A tyrosine stands out among the many charged side chains on the strands of this target, a cell division protein from Spirochaetota. The binder is an antibody Fv with light-chain aromatics resting against that ring. No assay is involved: all structures are predicted, and every outcome is a computed judgement of the modelled interface.

Target: MSNYFIEDKDKINTVLETETELEGELFFKTSLKIKGKFRGTIRTQGLLYVEKDAEVEADIIAKDLVISGIVKGNVLTTNKIEIEATGKLYGDIKTYKLKIADGVFFDGNCEMLSQDELEKLIQTENLKPNP

Starting Fv: VH: QVQLVQSGAEVKKPGASVKVSCKASGYTFTFYSMSWVRQAPGQGLEWMGVINILLDIKYAQKLQGRVTMTTDTSTSTAYMELRSLRSDDTAVYYCARGTAYIMDVWGQGTTVTVSS VL: DIQMTQSPSSLSASVGDRVTITCRASEDIYDFLSWYQQKPGKAPKLLIYAADKLQTGVPSRFSGSGSGTDFTLTISSLQPEDFATYYCQQYYRGYTFGQGTKLEIK

Here is the predicted structure of the unmutated complex.
Amino acid sequence: MSNYFIEDKDKINTVLETETELEGELFFKTSLKIKGKFRGTIRTQGLLYVEKDAEVEADIIAKDLVISGIVKGNVLTTNKIEIEATGKLYGDIKTYKLKIADGVFFDGNCEMLSQDELEKLIQTENLKPNP
Amino acid sequence: QVQLVQSGAEVKKPGASVKVSCKASGYTFTFYSMSWVRQAPGQGLEWMGVINILLDIKYAQKLQGRVTMTTDTSTSTAYMELRSLRSDDTAVYYCARGTAYIMDVWGQGTTVTVSS
Amino acid sequence: DIQMTQSPSSLSASVGDRVTITCRASEDIYDFLSWYQQKPGKAPKLLIYAADKLQTGVPSRFSGSGSGTDFTLTISSLQPEDFATYYCQQYYRGYTFGQGTKLEIK
Repeated sequence: MSNYFIEDKDKINTVLETETELEGELFFKTSLKIKGKFRGTIRTQGLLYVEKDAEVEADIIAKDLVISGIVKGNVLTTNKIEIEATGKLYGDIKTYKLKIADGVFFDGNCEMLSQDELEKLIQTENLKPNP
Repeated sequence: QVQLVQSGAEVKKPGASVKVSCKASGYTFTFYSMSWVRQAPGQGLEWMGVINILLDIKYAQKLQGRVTMTTDTSTSTAYMELRSLRSDDTAVYYCARGTAYIMDVWGQGTTVTVSS
Repeated sequence: DIQMTQSPSSLSASVGDRVTITCRASEDIYDFLSWYQQKPGKAPKLLIYAADKLQTGVPSRFSGSGSGTDFTLTISSLQPEDFATYYCQQYYRGYTFGQGTKLEIK
């Protein structure tokens, strides 16, 4: 399954290579692969792929997320998240579809929502969580 | 550049409530979490809670039921309200922006004094 | 309930000295540890995150090391502006601060 996303070159438009270390806010309309280190926030309308040796310390909003490396942060995907055997996720998930391989480390809570609910969360600018 | 500016000092009586504001500038407000941390006089730092970018809220167990954290994205402002104040709630209250629970930018602090 | 214990509680040193402050977690927190500097009347300032990663804008004389339960902050050559209180913080679960280490001029 990870090979499907990797071998579909037409779906990955930007690659942050192994030696890249970045800090900041990333917004992409298309798909992104991270092989290096990133700290900050990531929002994409496409696929984010975190490779096996990548270290991402970020909160993430994406359409699809594939984790083979390390992610520390909270994640919302509007379609699916897939955590592959080498993947580690420390943080909470909101998603429509979750796939976890054997050998995965996941430490956090997962909330499964409809795609409409997820889209509303992304579009809400004045949401005030008042528990 | 990146800045958090908090509301001014407050003096309150036991049993009252206080609401501290934290206005953010220099960054995309909805891309970061907001934590609140307090520090009693002569004491260390105490984490109070966080609103993450998914708008989930986590409160320190000690404060559960007495604290409410909110945001207003139209003004890039976070709020922390603490109810049923006691004298041991006297502290400096800080807001702090972060990602993945790392607090990289802090407000200047708001002194709240609870006395009879 | 992860407890963080700093050592020493206070420390006197001279400009130019190498200073080491330690922090011990009551259970494994992997590398989920930050160090903060706080000067009197000021907000804390992030120095180190993920145990050993230097925050942008922090002088290279600051370094962090450790993993698991034992962590160290080192200042390689103390400067006058480094006299402050230093806090470690775990952010693996429960977001616990250490009690602080006050670094004073000798």

H: and L: mark heavy- and light-chain residues, numbered sequentially along each chain. Unprefixed residues belong to the target. Each mutant is compared with the parent, the best design so far.

## Mutant 1

L:Gln55 to Glu, in CDR-L2, is predicted to be neutral, so the parent stays. A hydrogen bond to Arg39 becomes a salt bridge, but the new carboxylate also lies near Glu23. Attraction and repulsion may cancel, and L:Tyr49 and L:Tyr91 lose hydrogen bonds to Arg39 and Glu57, respectively.

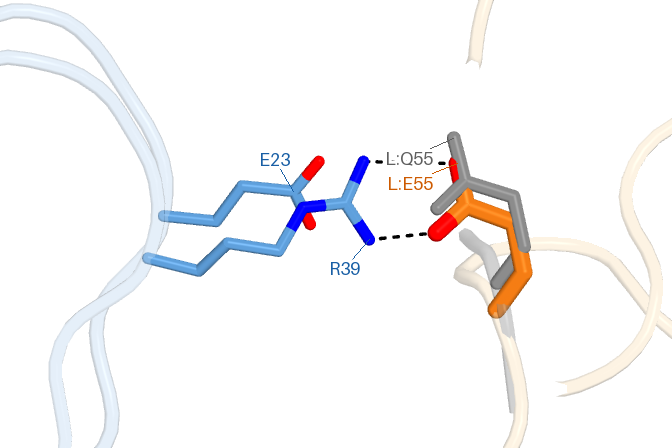
L:Gln55 to Glu beside Glu23 and Arg39, with the old side chain gray, the new one orange and target residues blue. Here and below, any dashes link polar atoms that lie close in one sampled model; a bond that most other predictions lack is treated as absent in the text.

## Mutant 2

H:Asn52 to Ser (CDR-H2) with H:Ala100 to Tyr (CDR-H3) scores level with the parent and is not kept. Either residue at H:52 only grazes Asn74. The tyrosine reaches Lys72, Gly73 and Tyr90, hydrogen-bonding to the Tyr90 backbone, but gives up alanine's contact with Glu57 and backbone hydrogen bond to Asp59. It looks like an even trade.

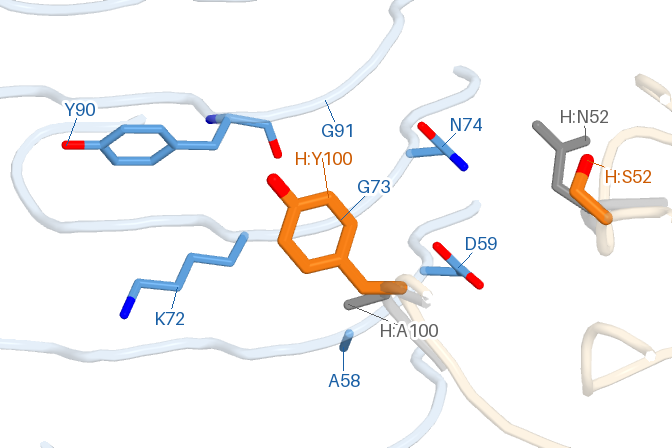
H:Ala100 to Tyr and H:Asn52 to Ser, with Asp59, Lys72, Asn74 and Tyr90.

## Mutant 3

H:Ile57 to Thr with H:Tyr101 to His is predicted to be tolerated, without displacing the parent. Neither residue at H:57 makes lasting contact. In CDR-H3, histidine drops tyrosine's hydrogen bond to Asn74 and merely brushes Gly73 and Asn74, suggesting that this bond contributes little.

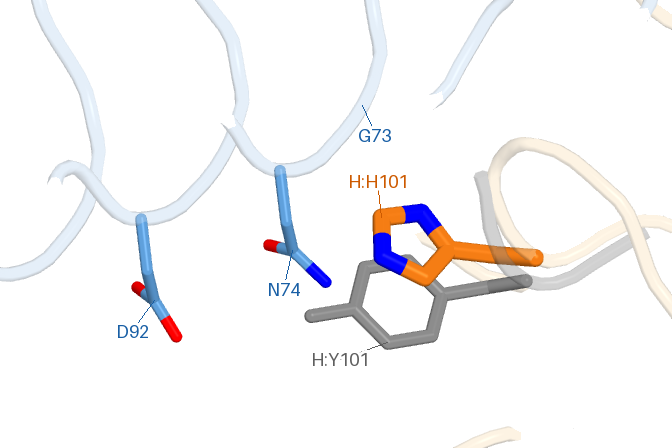
H:Tyr101 to His near Gly73, Asn74 and Asp92.

## Mutant 4

H:Thr99 to His with L:Phe32 to Asp is predicted to destabilize the complex severely and is discarded. In the parent, the CDR-H3 threonine sits against Gly40 and the CDR-L1 phenylalanine against Lys72 and Tyr90. The mutant cannot be placed reliably, so its contacts are unknown. Crowding by histidine or loss of a nonpolar partner for Tyr90 could be responsible.

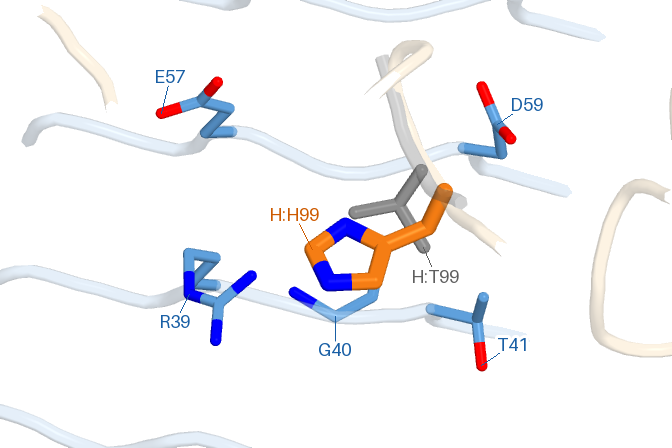
H:Thr99 to His, with Arg39, Gly40, Thr41, Glu57 and Asp59.

## Mutant 5

With H:Phe31 to Lys and L:Tyr92 to His, the modelled interaction gets weaker, and the parent stands. The CDR-H1 lysine forms a salt bridge with Glu25, replacing a ring that lay across Glu25, Thr41 and Arg43. The CDR-L3 histidine still meets Tyr90 but loses the packing and hydrogen bond with Asp107. One ion pair apparently cannot repay these losses.

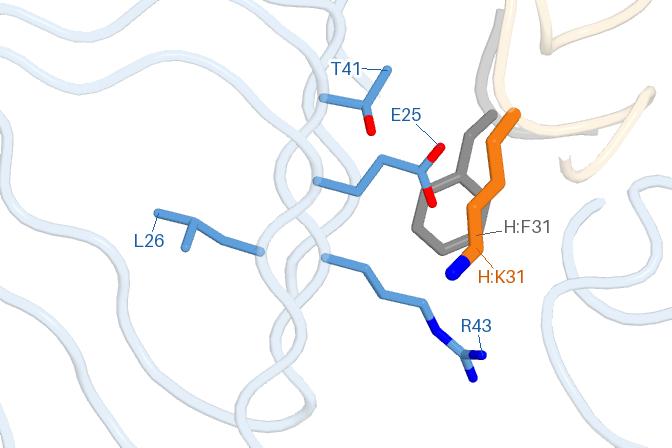
H:Phe31 to Lys beside Glu25, Thr41 and Arg43.

## Mutant 6

H:Tyr101 to Phe with L:Phe32 to Ile is predicted to stabilize the complex, and this becomes the parent. Where tyrosine hydrogen-bonded to Asn74, phenylalanine lies across Lys72, Gly73, Asn74, Tyr90 and Gly91. Glycines leave the backbone accessible, which plausibly suits a flat ring with no hydroxyl to satisfy. Isoleucine keeps the contacts with Lys72 and Tyr90. The contacts point toward H:Phe101, but neither change is tested alone.

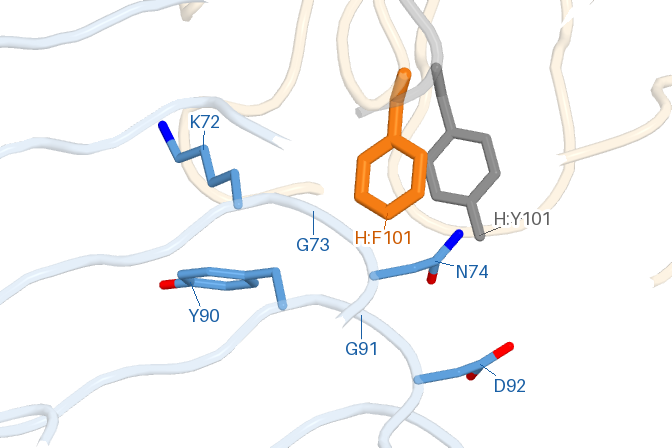
H:Tyr101 to Phe, with Lys72, Gly73, Asn74, Tyr90 and Gly91.

## Mutant 7

H:Leu55 to Phe, in CDR-H2, scores above the parent and is carried forward. Leucine touched Asn126, whereas phenylalanine settles against Asn74, Val75, Leu76 and Lys94, the patch H:Leu54 held at the start.

The loop's contacts rearrange: H:Leu54 now meets Ile61 and makes a backbone hydrogen bond to Lys94, H:Asn52 hydrogen-bonds to Asp59, and H:Ile53 leaves Asp59 and Ile61. This single change earns the credit, probably because the ring covers a largely nonpolar patch while freeing its neighbour to pack elsewhere.

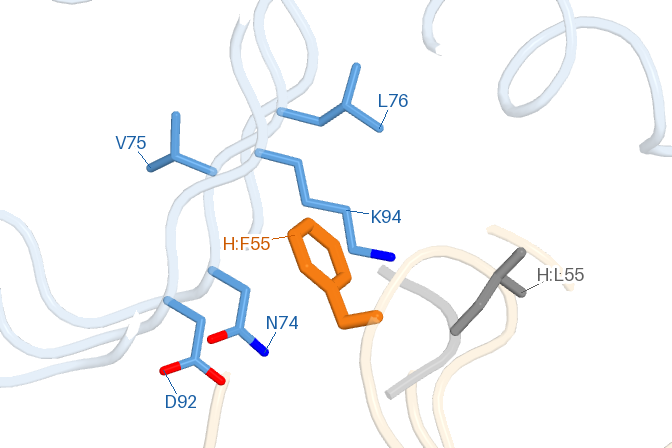
H:Leu55 to Phe near Asn74, Val75, Leu76 and Lys94, with the old binder laid onto the new pose.

## Mutant 8

H:Tyr32 to Ser with L:Tyr49 to Gln is predicted to be deleterious and is dropped. In CDR-H1, serine loses the hydrogen bond and packing with Glu25 and hardly reaches Thr41. At framework position L:49, glutamine hydrogen-bonds to Arg39 and Glu57, both of which tyrosine lay against. The new bonds seem insufficient to offset the missing rings.

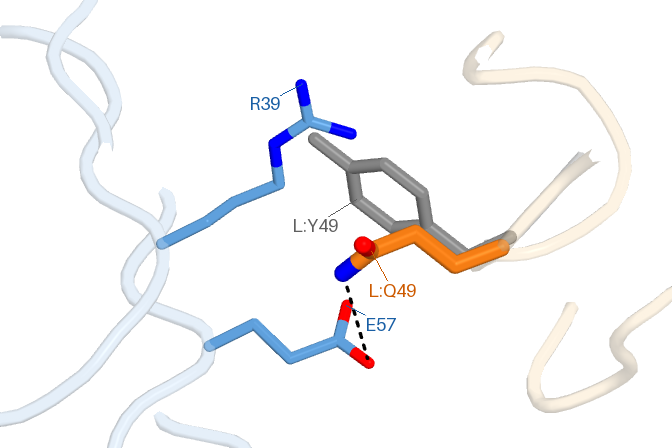
L:Tyr49 to Gln, with Arg39 and Glu57.

## Mutant 9

H:Asp56 to Asn with H:Asp104 to Gln scores below the parent, which stays. The changes remove like-charge pairings with Glu111 and Glu23, respectively, and the CDR-H3 glutamine even hydrogen-bonds to Glu23. However, the salt bridge from H:Asp104 to Arg39 disappears, and H:Phe101 slips off Lys72 and Tyr90. That bridge may be worth the nearby repulsion.

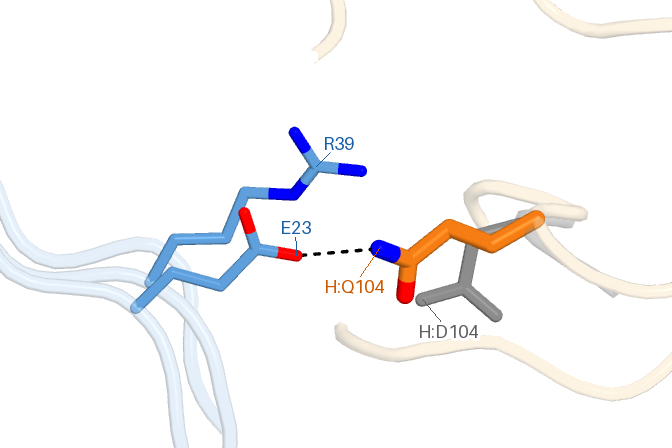
H:Asp104 to Gln beside Glu23 and Arg39.

## Mutant 10

For H:Thr30 to Ser with L:Tyr49 to Arg, the modelled interaction is essentially unchanged, and neither is kept. Threonine skimmed Glu125 and Asn126, while serine makes a backbone hydrogen bond to Arg43. Arginine preserves the packing with Arg39 and Glu57 and adds a salt bridge to Glu57, but its charge sits close to Arg39, perhaps cancelling the gain.

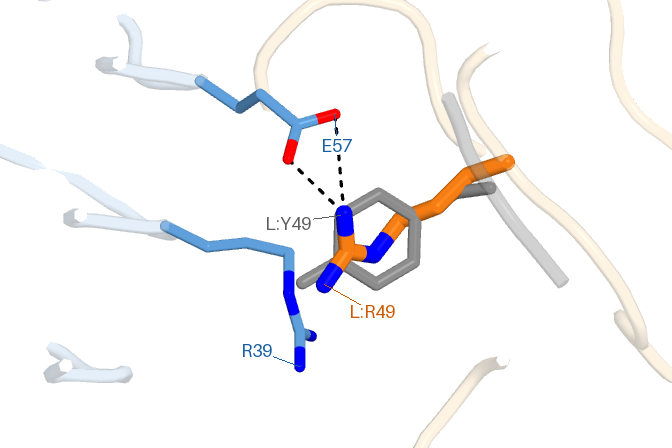
L:Tyr49 to Arg, with Arg39 and Glu57.

## Mutant 11

H:Leu54 to Phe with H:Asp56 to Gly is predicted to be neutral, leaving the parent in place. The ring keeps leucine's contacts and adds Arg43 and Ile122. Glycine removes the charge near Glu111 and has no lasting partner. H:Thr28 picks up Pro129 and Asn130, but losses elsewhere, including the hydrogen bond from H:Asn52 to Asp59, may balance these gains.

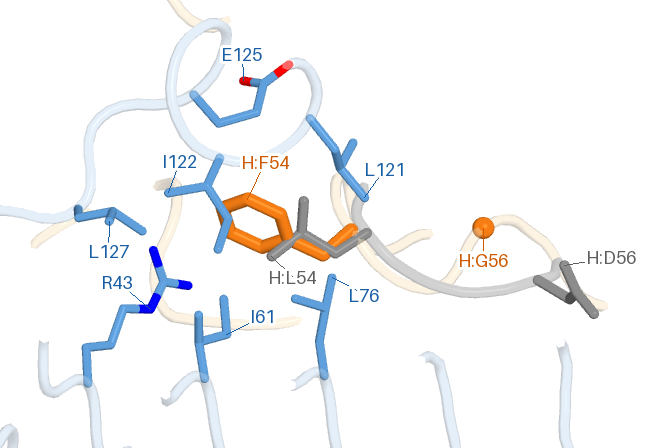
H:Leu54 to Phe and H:Asp56 to Gly, with Arg43, Ile61, Leu121 and Ile122.

## Mutant 12

H:Phe55 to Tyr with L:Tyr30 to Leu is predicted to be highly damaging and is discarded. Tyrosine abandons the patch around Val75 and Leu76 for Glu125, and H:Leu54 falls back toward Asn74, largely undoing the rearrangement in mutant 7. The hydroxyl may be hard to accommodate in that patch. The CDR-L1 leucine keeps Tyr90 but loses Phe105, which could add to the cost.

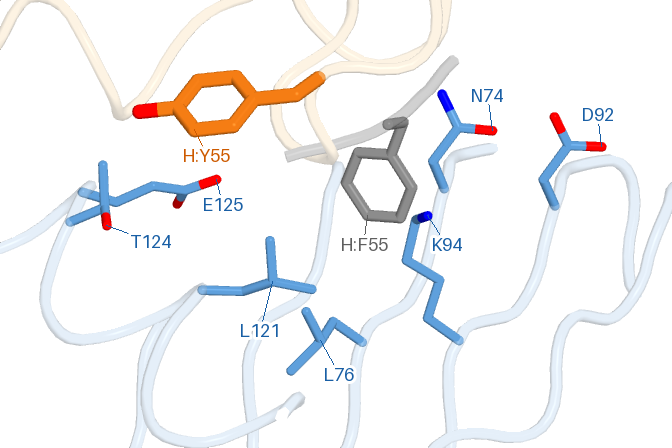
H:Phe55 to Tyr, with Asn74, Leu76, Lys94 and Glu125.

## Mutant 13

H:Asp104 to Gln with L:Tyr49 to Met scores far below the parent and is dropped. Glutamine again trades the Arg39 salt bridge for a hydrogen bond to Glu23, while methionine touches Arg39 and Glu57 as tyrosine did. Altering two partners of Arg39 together may be costly, but the contacts do not explain so large a fall.

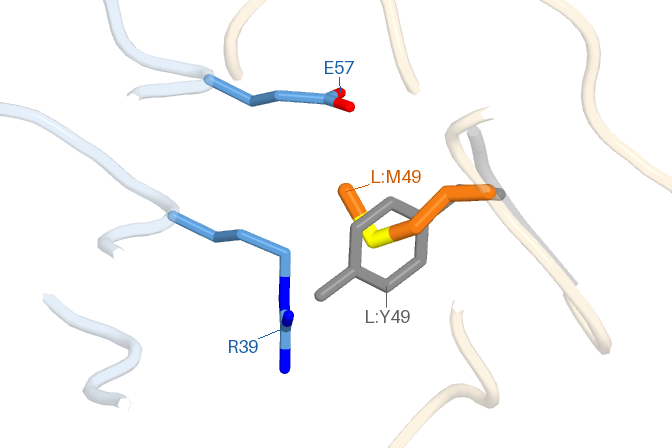
L:Tyr49 to Met, with Arg39 and Glu57.

## Mutant 14

H:Asp56 to Ser with H:Phe101 to Trp is predicted to destabilize the complex, so the parent remains. Serine escapes the repulsion from Glu111 and only brushes Asp92. Tryptophan retains Gly73 and Asn74 but loses Lys72, Tyr90 and Gly91, suggesting that the larger ring fits this surface poorly.

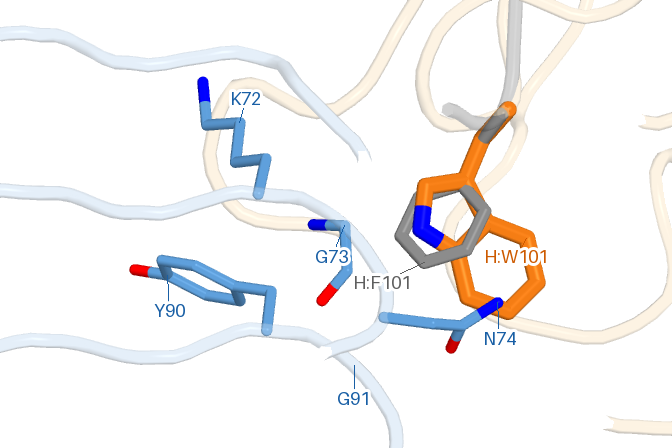
H:Phe101 to Trp, with Lys72, Gly73, Asn74, Tyr90 and Gly91.

## Mutant 15

H:Leu54 to Tyr with L:Gln55 to Glu is predicted to be advantageous, and both are kept. Tyrosine retains Ile61, Leu121 and the backbone hydrogen bond to Lys94, and adds Ile122. Glutamate again bridges to Arg39 near Glu23. In CDR-H1, H:Thr28 gains Pro129 and Asn130, and H:Phe31 gains a backbone hydrogen bond to Arg43.

Glutamate alone was neutral on an earlier parent, which hints at the tyrosine. Yet phenylalanine made similar contacts in mutant 11 without a net gain, so the credit stays with the pair.

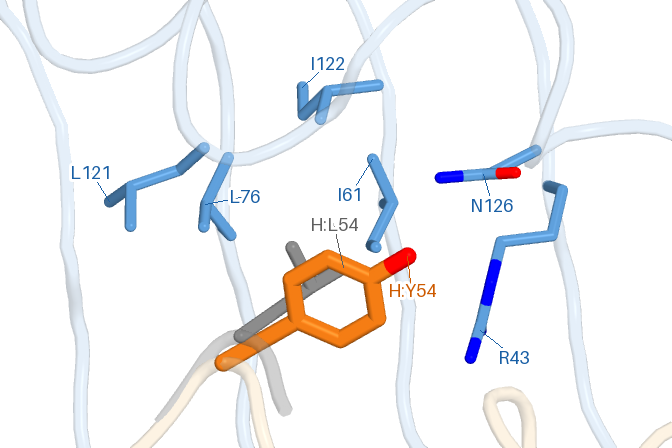
H:Leu54 to Tyr, with Ile61, Leu121 and Ile122.

## What the predictions favor

Mutant 15 is the best design overall, with a confidently modelled interface that scores far above the start. It carries H:Tyr54, H:Phe55, H:Phe101, L:Ile32 and L:Glu55.

Final Fv: VH: QVQLVQSGAEVKKPGASVKVSCKASGYTFTFYSMSWVRQAPGQGLEWMGVINIYFDIKYAQKLQGRVTMTTDTSTSTAYMELRSLRSDDTAVYYCARGTAFIMDVWGQGTTVTVSS VL: DIQMTQSPSSLSASVGDRVTITCRASEDIYDILSWYQQKPGKAPKLLIYAADKLETGVPSRFSGSGSGTDFTLTISSLQPEDFATYYCQQYYRGYTFGQGTKLEIK

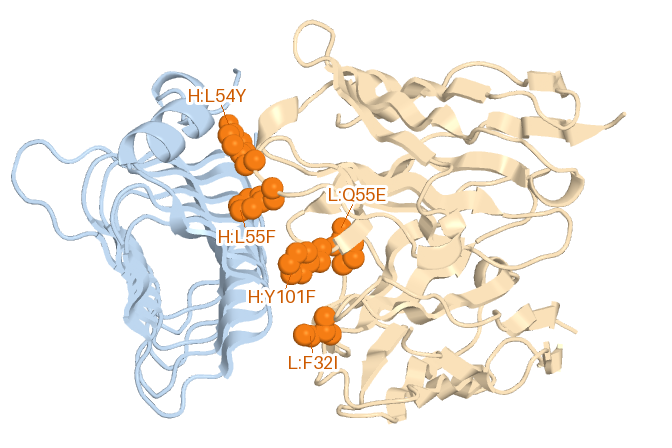
The final complex, with the target pale blue, the binder pale orange and side chains that differ from the start as orange spheres.

The predictions favor rings matched to the target's nonpolar patches. The clearest case is phenylalanine at H:55, against Val75 and Leu76. From paired changes, they also favor phenylalanine at H:101 over Gly73, Tyr90 and Gly91, and tyrosine at H:54 against Ile61, Leu121 and Ile122. Around Tyr90, the best model has nonpolar bulk at L:32 and tyrosines at L:30 and L:92. Aromatics at H:31 and H:32 cover Glu25 and Thr41.

Among the charges, an acid at H:104 facing Arg39 looks worth keeping, and the final model retains bridges from H:Lys58 to Asp92, L:Asp31 to Lys72, L:Lys53 to Glu55 and L:Arg93 to Asp107. Adding a bridge beside a like charge, or removing the acid at H:56, shows no clear predicted benefit of its own.

The changes to avoid all come from pairs, so individual blame is uncertain: tyrosine at H:55, tryptophan at H:101, glutamine at H:104, histidine at H:99 together with aspartate at L:32, and polar replacements for the rings at H:31 and H:32.